# Side-chain preferences of a minibinder against a cupin barrel protein

The target was a Cupin 2 conserved barrel domain protein from the TACK group, possibly a single domain of it: MPALIRDVSSIDFSDVPGTRGAQIKWLISPKDGAPNFAMRLIRIEAGGEIPEHSHPWEHEIFILKGSGRIRVNETVYEVSEGNAILVPPDVPHEYHADTEMLFLCLIPNSGVPPEYR

The starting design was a helical minibinder of 63 residues: QAEEARRERRYARAFEILLEDSTPEALEQFLRIARRHGIRVRPDGITPRQLRQLMEILQEYLQ

Co-folded model of the target and the binder:
Amino acid sequence: MPALIRDVSSIDFSDVPGTRGAQIKWLISPKDGAPNFAMRLIRIEAGGEIPEHSHPWEHEIFILKGSGRIRVNETVYEVSEGNAILVPPDVPHEYHADTEMLFLCLIPNSGVPPEYR
Amino acid sequence: QAEEARRERRYARAFEILLEDSTPEALEQFLRIARRHGIRVRPDGITPRQLRQLMEILQEYLQ
């Protein structure tokens, strides 16, 4: 099976319903033959928000650009470019962008919605 | 029961944003997702059960 090489500019952002100013690109997913993880690129406009939610899978996040705040359980963390973040499974979390934020977010395939499997 | 009620209040923020702050494209995308999950939003309204289902589905897509 050949490697997949994909220019991120060839993928369009889609709005994330229920958020303020968040968009997502699915860079690599089970549809591509990835057996364990999906890699997503997420952008949140300055002042934007991904509201509180929780699920039985984790996020592994790397901030590529910008700064903001992530609340995990009751703790608010200031985050910025170069930070690696683990959001554990089953904990409520939310994101607030202070500047436009851009980050990679990996989830296990168990967290991938049906249309991306 | 109390746990479910607390969860419902938590989910409401995203659903409020969906209804009040969505672009037309985001709302249409969510309605397609809802139909894919077997939920058809009708002009005469939705039931409390359907509302809970829509809110739970939305949670899966918040990222």
């Amino acid at each position: 099976m050949p490697a997949l090489i994909r220019d991120v500019s060839s993928i369009d952002f889609s709005d994330v319903p229920g958020t303020r100013g968040a968009q997502i690109k699915w860079l690599i997913s089970p549809k591509d033959g990835a057996p364990n993880f999906a890699m997503r690129l997420i952008r949140i406009e300055a002042g934007g928000e991904i509201p509180e939610h929780s699920h039985p899978w984790e996020h592994e996040i790397f901030i590529l650009k910008g700064s903001g705040r992530i609340r995990v359980n009751e703790t608010v963390y200031e985050v910025s470019e170069g930070n690696a973040i683990l959001v554990p499974p089953d904990v409520p979390h939310e994101y607030h962008a202070d500047t436009e934020m851009l980050f990679l977010c990996l989830i296990p395939n168990s967290g991938v919605p049906p249309e991306y499997r | 029961q109390a746990e479910e009620a607390r969860r419902e209040r938590r989910y409401a923020r995203a659903f409020e944003i969906l209804l009040e702050d969505s672009t037309p494209e985001a709302l249409e995308q969510f309605l397609r997702i809802a139909r894919r999950h077997g939920i058809r939003v009708r002009p005469d309204g939705i039931t409390p059960r359907q509302l809970r289902q829509l809110m739970e589905i939305l949670q899966e897509y918040l990222q």

The site took in the target's Ser14–Arg20 loop, the stretch from Glu49 to Trp57, the Pro113–Tyr116 tail, and strand residues including Arg40, Ile42, His59, His93 and Tyr95. All structures and changes in binding were computed, and none was checked by experiment. Each trial mutated the binder and was compared with the baseline, the best design up to that point. The starting design could not be placed reliably on the target.

## 1. Ile17His, His37Arg and Glu60His

Ile17His, His37Arg and Glu60His gave a better predicted binder, which became the baseline. A defined complex emerged, with His17 in helix 1 against target Gly18 and Pro51, and His60 in helix 3 against target Trp57. Arg37 in helix 2 lay on target Pro114 and formed a salt bridge with target Glu115. Arginine's reach and charge suit that acidic partner, although the credit could not be divided.

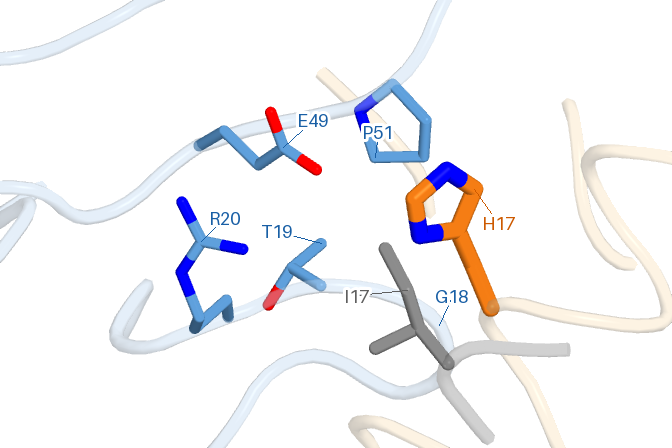
Ile17His near target Gly18, Glu49 and Pro51, with the old side chain gray, the new one orange and target residues blue. Dashes in these pictures mark polar contacts in a single prediction; a bond that most other predictions lack is treated as absent in the text.

## 2. His17Phe, Asp21Lys and His60Glu

His17Phe, Asp21Lys and His60Glu left the modelled interaction about as strong as before and were not kept. Phe17 extended the histidine's packing to target Thr19 and Glu49. Lys21 removed a like-charge approach to target Glu49 but still lay against the positive target Arg20, perhaps trading one repulsion for another. Glu60 stayed on target Trp57.

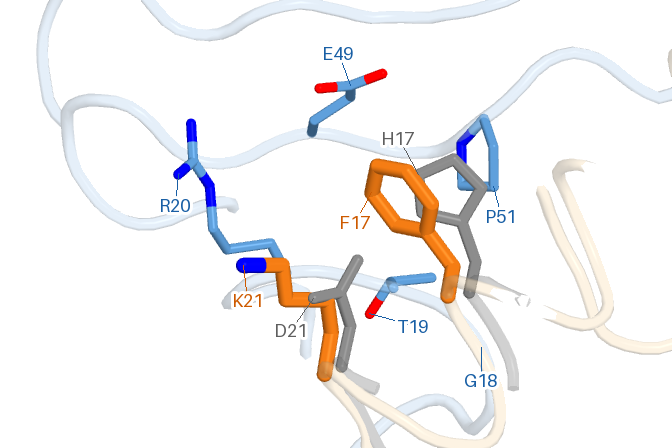
His17Phe and Asp21Lys beside target Gly18, Thr19, Arg20, Glu49 and Pro51.

## 3. His17Phe, Gln59Asn and His60Glu

The predicted effect of His17Phe, Gln59Asn and His60Glu was negative, so the baseline stood. Asn59 kept the hydrogen bond to the backbone of target Ser54 but left target His53, and Glu60 slipped off target Trp57. Phe17 spread along the target's Gly18–Arg20 segment, while binder Leu18 and Ser22 lost their hold on target Gly18. That loosening may have outweighed a new salt bridge from binder Arg13 to target Glu49.

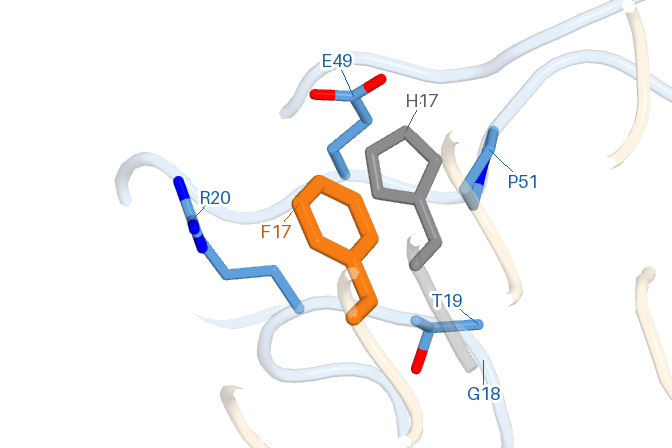
His17Phe among target Gly18, Thr19, Arg20, Glu49 and Pro51.

## 4. Ala14Gln, Gln29Arg and Tyr61Phe

With Ala14Gln, Gln29Arg and Tyr61Phe, the design outperformed the baseline in silico and replaced it. Gln14 and Arg29 reached the backbones of target Glu52 and Asp15, respectively, forming hydrogen bonds where their predecessors had made little contact. Phe61 gave up the tyrosine's hydrogen bond to target Glu115, stayed on target Pro113 and Tyr116, and added target Pro17. Longer polar side chains plausibly helped by reaching exposed backbone, but no mutation was isolated.

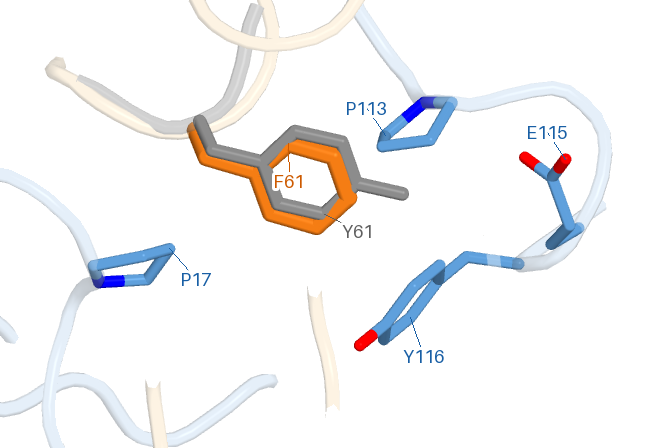
Tyr61Phe with target Pro17, Pro113, Glu115 and Tyr116.

## 5. Ser22Leu

Ser22Leu produced a far poorer predicted binder, with no dependable placement, and was discarded. Ser22, in the loop after helix 1, had hydrogen-bonded to the backbone of target Gly18. Leucine's side chain cannot make that bond and is bulkier, suggesting that this turn needed a small polar residue.

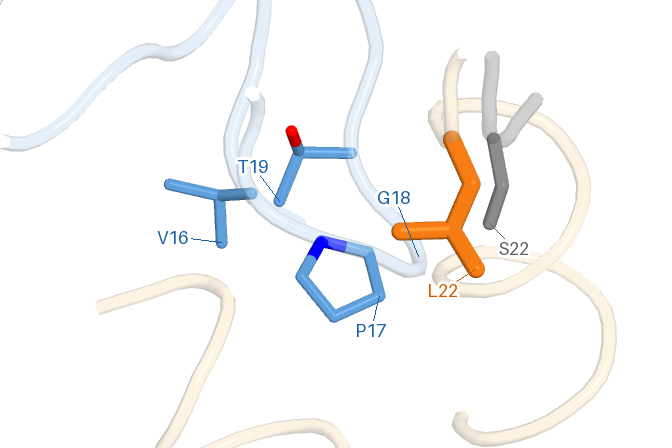
Ser22Leu, laid onto the earlier design's pose, beside target Val16, Pro17, Gly18 and Thr19.

## 6. Arg10Met

Arg10Met strengthened the modelled interaction and was carried forward. Arg10 in helix 1 had packed on target Glu52 without forming a salt bridge, whereas Met10 covered target His53 as well. Binder Leu62 also shifted from target Gly18 to Ile50. A flexible nonpolar side chain apparently suited this surface better than an unpaired charge.

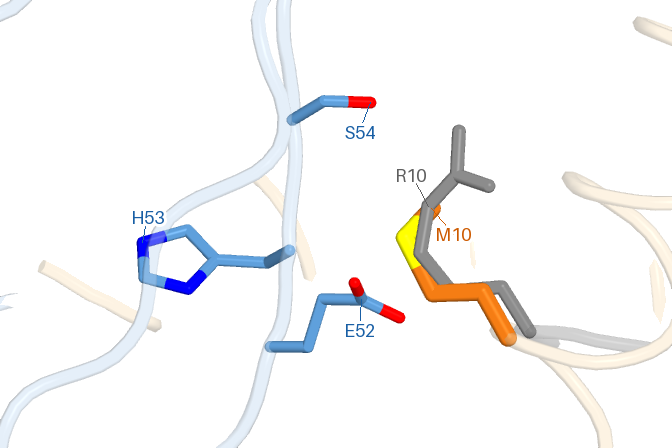
Arg10Met against target Glu52, His53 and Ser54.

## 7. Ala26Ile and Arg37Lys

Ala26Ile with Arg37Lys was far inferior by the score, yielded no reliable complex and was dropped. Ala26 in helix 2 had fitted against target Asp15 and Pro17, where a branched side chain might be crowded. Lysine retained the charge with which Arg37 had paired with target Glu115, but has less reach. Either change could have been responsible.

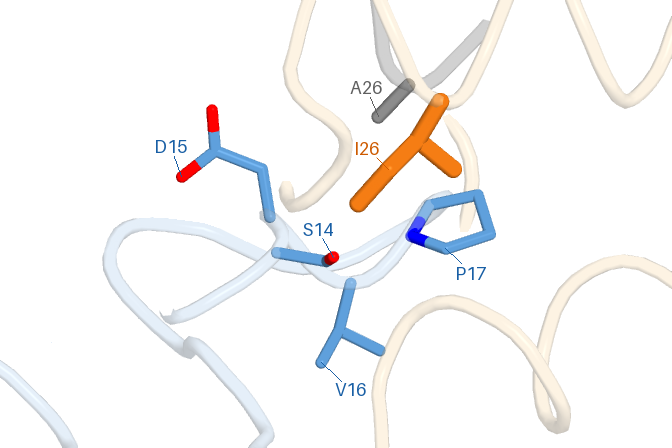
Ala26Ile, superimposed on the earlier design's pose, near target Ser14, Asp15, Val16 and Pro17.

## 8. Ala26Met, Arg29Pro and Gln59Leu

Ala26Met, Arg29Pro and Gln59Leu underperformed severely in silico, leaving the binder's position uncertain and the baseline in place. Met26 added bulk where alanine had met target Asp15 and Pro17. Neither Pro29 nor Leu59 could reproduce the earlier side-chain hydrogen bonds to the backbones of target Asp15 and Ser54, and proline may also have distorted helix 2.

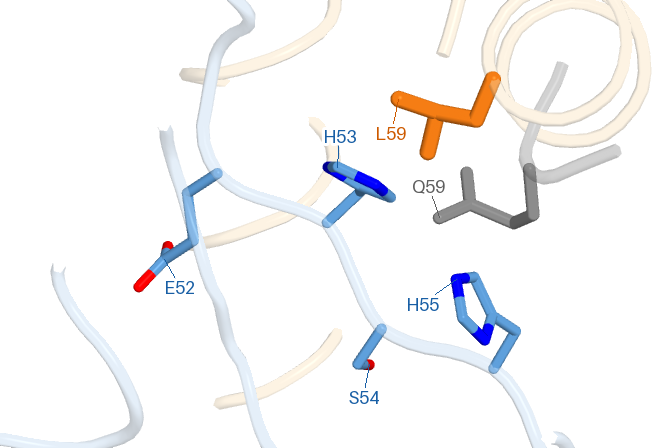
Gln59Leu, placed on the earlier design's pose, with target Glu52, His53, Ser54 and His55.

## 9. Gln59Asn and His60Glu

For Gln59Asn and His60Glu the predicted effect was positive, and both entered the baseline. Asn59 preserved the bond to the backbone of target Ser54 with a shorter amide. Glu60 remained on target Trp57 but lost the histidine's contacts with target Gly111 and Pro113, and binder Phe61 left target Pro17. The contacts did not explain the gain. The same pair had fared worse in trial 3, alongside Phe17 on an earlier baseline, so its value appeared to depend on context.

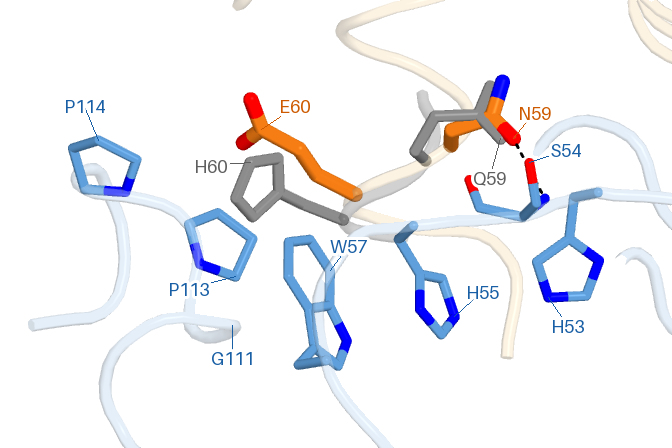
Gln59Asn and His60Glu near target His53, Ser54, Trp57, Gly111 and Pro113.

## 10. His17Phe

His17Phe alone was roughly level by the score and was not adopted. The phenyl ring packed more broadly, adding target Thr19 and Arg20, but could not keep the histidine's hydrogen bond to target Glu49. Binder Arg13 moved its salt bridge from target Glu52 to Glu49, and binder Asp21 paired with target Arg20. Gains and losses seemed to cancel.

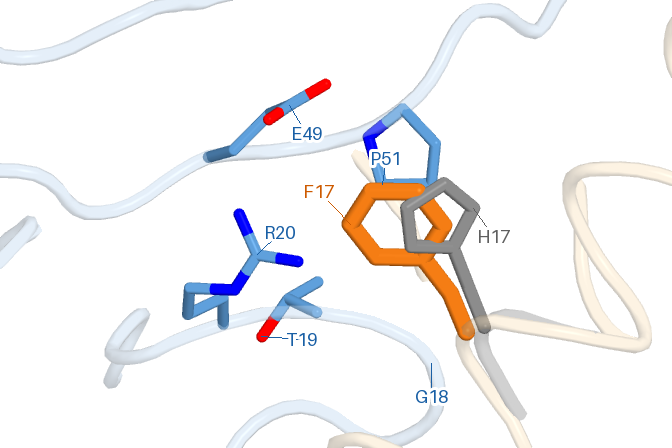
His17Phe shown with target Gly18, Thr19, Arg20, Glu49 and Pro51.

## 11. His17Phe, Leu27Ala and Leu51Glu

Combining His17Phe, Leu27Ala and Leu51Glu made the modelled interaction much weaker, and the variant was rejected. Phe17 sat as it had in trial 10, which pointed to the other mutations. Neither position steadily touched the target, before or after. Removing these leucines from helices 2 and 3 may have disturbed the binder's own packing, and binder Leu18 did lose contact with target Pro17.

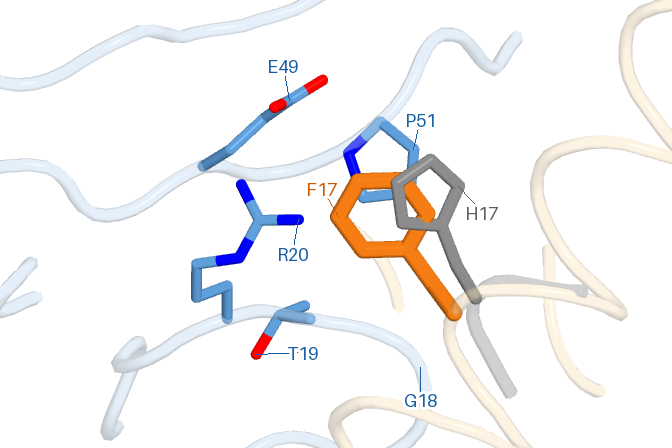
His17Phe facing target Gly18, Thr19, Arg20, Glu49 and Pro51.

## 12. Thr23Ser

Thr23Ser had an essentially neutral predicted effect, and threonine was retained. Both versions of this loop residue packed against target Asp15 and hydrogen-bonded to it. The shared hydroxyl was presumably what mattered, with the methyl group adding little.

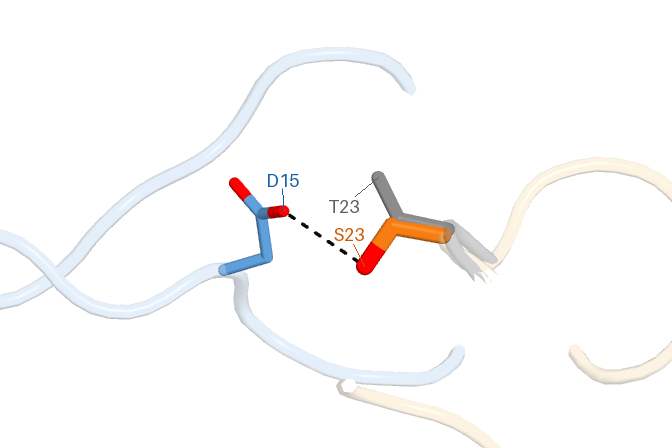
Thr23Ser next to target Asp15.

## 13. Thr23Ser, Asn59Ile and Leu62Ile

Thr23Ser, Asn59Ile and Leu62Ile resulted in a much poorer predicted binder and were set aside. Ser23 behaved as before, but Ile59 exchanged the backbone bond to target Ser54 for packing on target His55. Ile62 stayed on target His53 while moving from target Ile50 and Pro51 to Thr19. The binder's terminal Gln63 lost target Arg40 and Ile42, suggesting that the branched isoleucines had displaced the end of the chain.

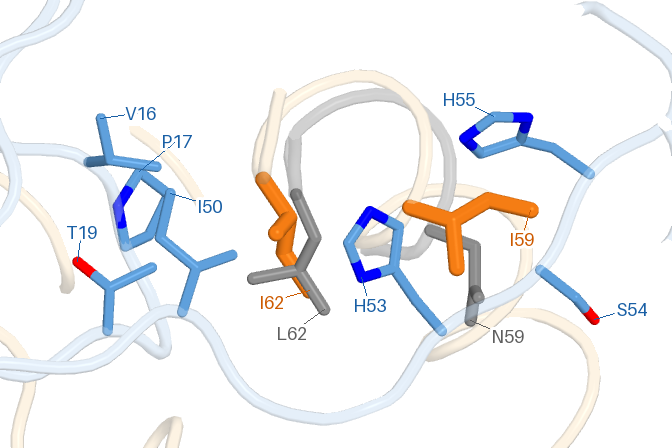
Asn59Ile and Leu62Ile among target Thr19, Ile50, His53, Ser54 and His55.

## 14. Arg37Met and Phe61Trp

The predicted effect of Arg37Met and Phe61Trp was strongly negative, with no settled binding mode, and neither was kept. Methionine could not replace the salt bridge to target Glu115, and tryptophan may have been too large for the phenyl ring's place on target Pro113 and Tyr116. Both mutations faced the target's tail, and their effects could not be separated.

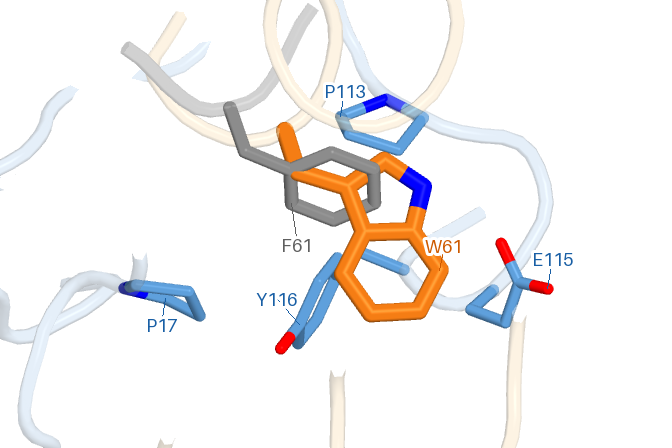
Phe61Trp near target Pro17, Pro113, Glu115 and Tyr116.

## 15. Arg29Asp and Asn59Asp

Arg29Asp and Asn59Asp underperformed in silico, so the baseline was unchanged. Asp29 no longer reached target Asp15, and Asp59 only grazed the loop around target Ser54. Both backbone hydrogen bonds disappeared. Aspartate's side chain cannot ordinarily donate such a bond, which could explain why it failed to replace even the similarly shaped asparagine.

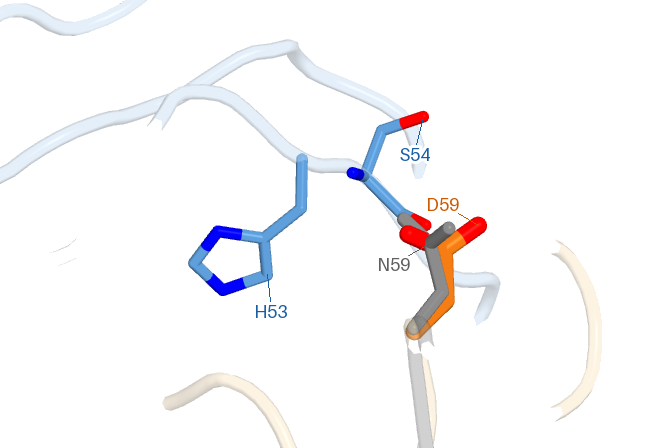
Asn59Asp beside target His53 and Ser54.

## 16. Ala26Met and Leu58Asn

The variant carrying Ala26Met and Leu58Asn was greatly inferior by the score and was not retained. Met26 still lay on target Asp15 and Pro17, but binder Thr23 lost its hold on target Asp15, perhaps pushed away by the added bulk. Asn58 in helix 3 scarcely met target Pro17, whose nonpolar ring the leucine had covered.

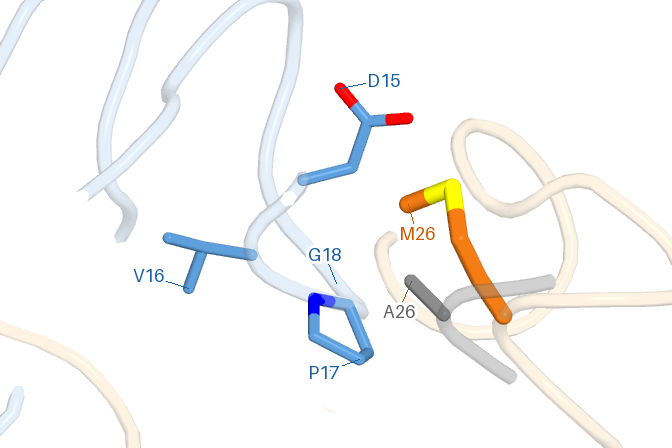
Ala26Met against target Asp15, Val16, Pro17 and Gly18.

## 17. His17Phe, Thr23Ser and Ile46Val

His17Phe, Thr23Ser and Ile46Val gave a comparable predicted binder that did not displace the baseline. Phe17 again traded the hydrogen bond to target Glu49 for wider packing, and Ser23 held target Asp15. Loop position 46 had no steady target contact with either residue, and the smaller valine appeared to be tolerated.

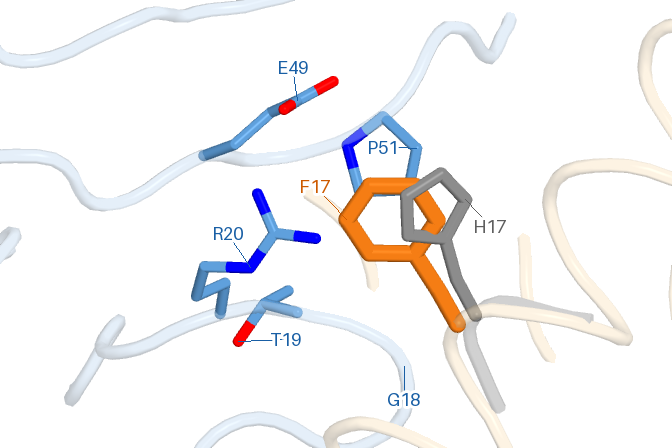
His17Phe alongside target Gly18, Thr19, Arg20, Glu49 and Pro51.

## 18. Phe30Tyr and Asn59Thr

With Phe30Tyr and Asn59Thr the modelled interaction weakened sharply, no trustworthy pose remained, and both were discarded. Phe30 in helix 2 had packed on target Pro17, where an added hydroxyl might lack room or a partner. Threonine may have been too short to replace the asparagine's bond to target Ser54.

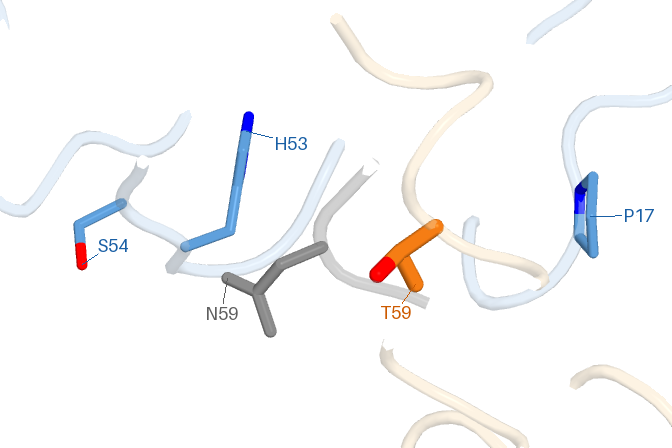
Asn59Thr with target Pro17, His53 and Ser54.

## The resulting design and the target's preferences

The best design overall came from trial 9: QAEEARRERMYARQFEHLLEDSTPEALERFLRIARRRGIRVRPDGITPRQLRQLMEILNEFLQ

It carried Arg10Met, Ala14Gln, Ile17His, Gln29Arg, His37Arg, Gln59Asn and Tyr61Phe, with position 60 back at its original glutamate. It was a far better predicted binder than the start, and its interface was modelled with confidence.

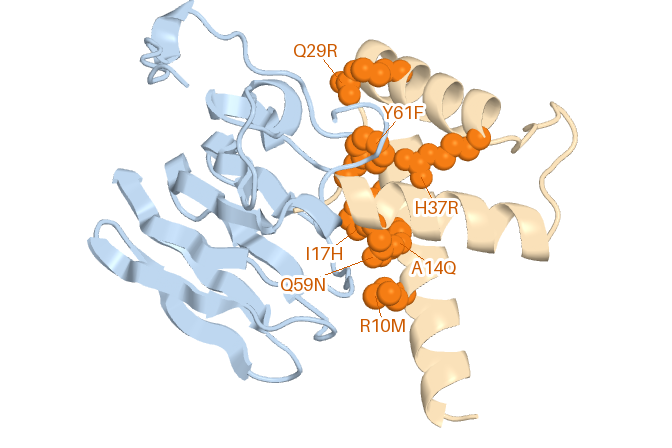
The final complex, with the target pale blue, the binder pale orange and side chains that differ from the start as orange spheres.

The predictions favored a close nonpolar fit around target Pro17, supplied by binder Leu18, Ala26, Phe30 and Leu58. Beside it, they favored small hydroxyl residues in the binder's loop: Ser22 for the backbone of target Gly18, and threonine or serine at 23 for target Asp15. Binder Gln14, Arg29 and an amide at 59 offered hydrogen bonds to the backbones of target Glu52, Asp15 and Ser54. Binder Met10 and Leu62 covered target His53, while Gln63 reached the target's strands around Arg40, His93 and Tyr95. At the target's tail, the favored binder residues were Arg37 opposite Glu115 and Phe61 on Pro113 and Tyr116. Binder position 17 accepted histidine or phenylalanine.

The clearest change to avoid was leucine at binder position 22. The predictions also disfavored designs with more bulk at 26, 30 or 61, a non-amide at 59, isoleucine at 62, or replacements for Arg29, Arg37, Leu58 or the non-contacting Leu27 and Leu51. These latter cautions were less certain, because each rested on mutations made in combination.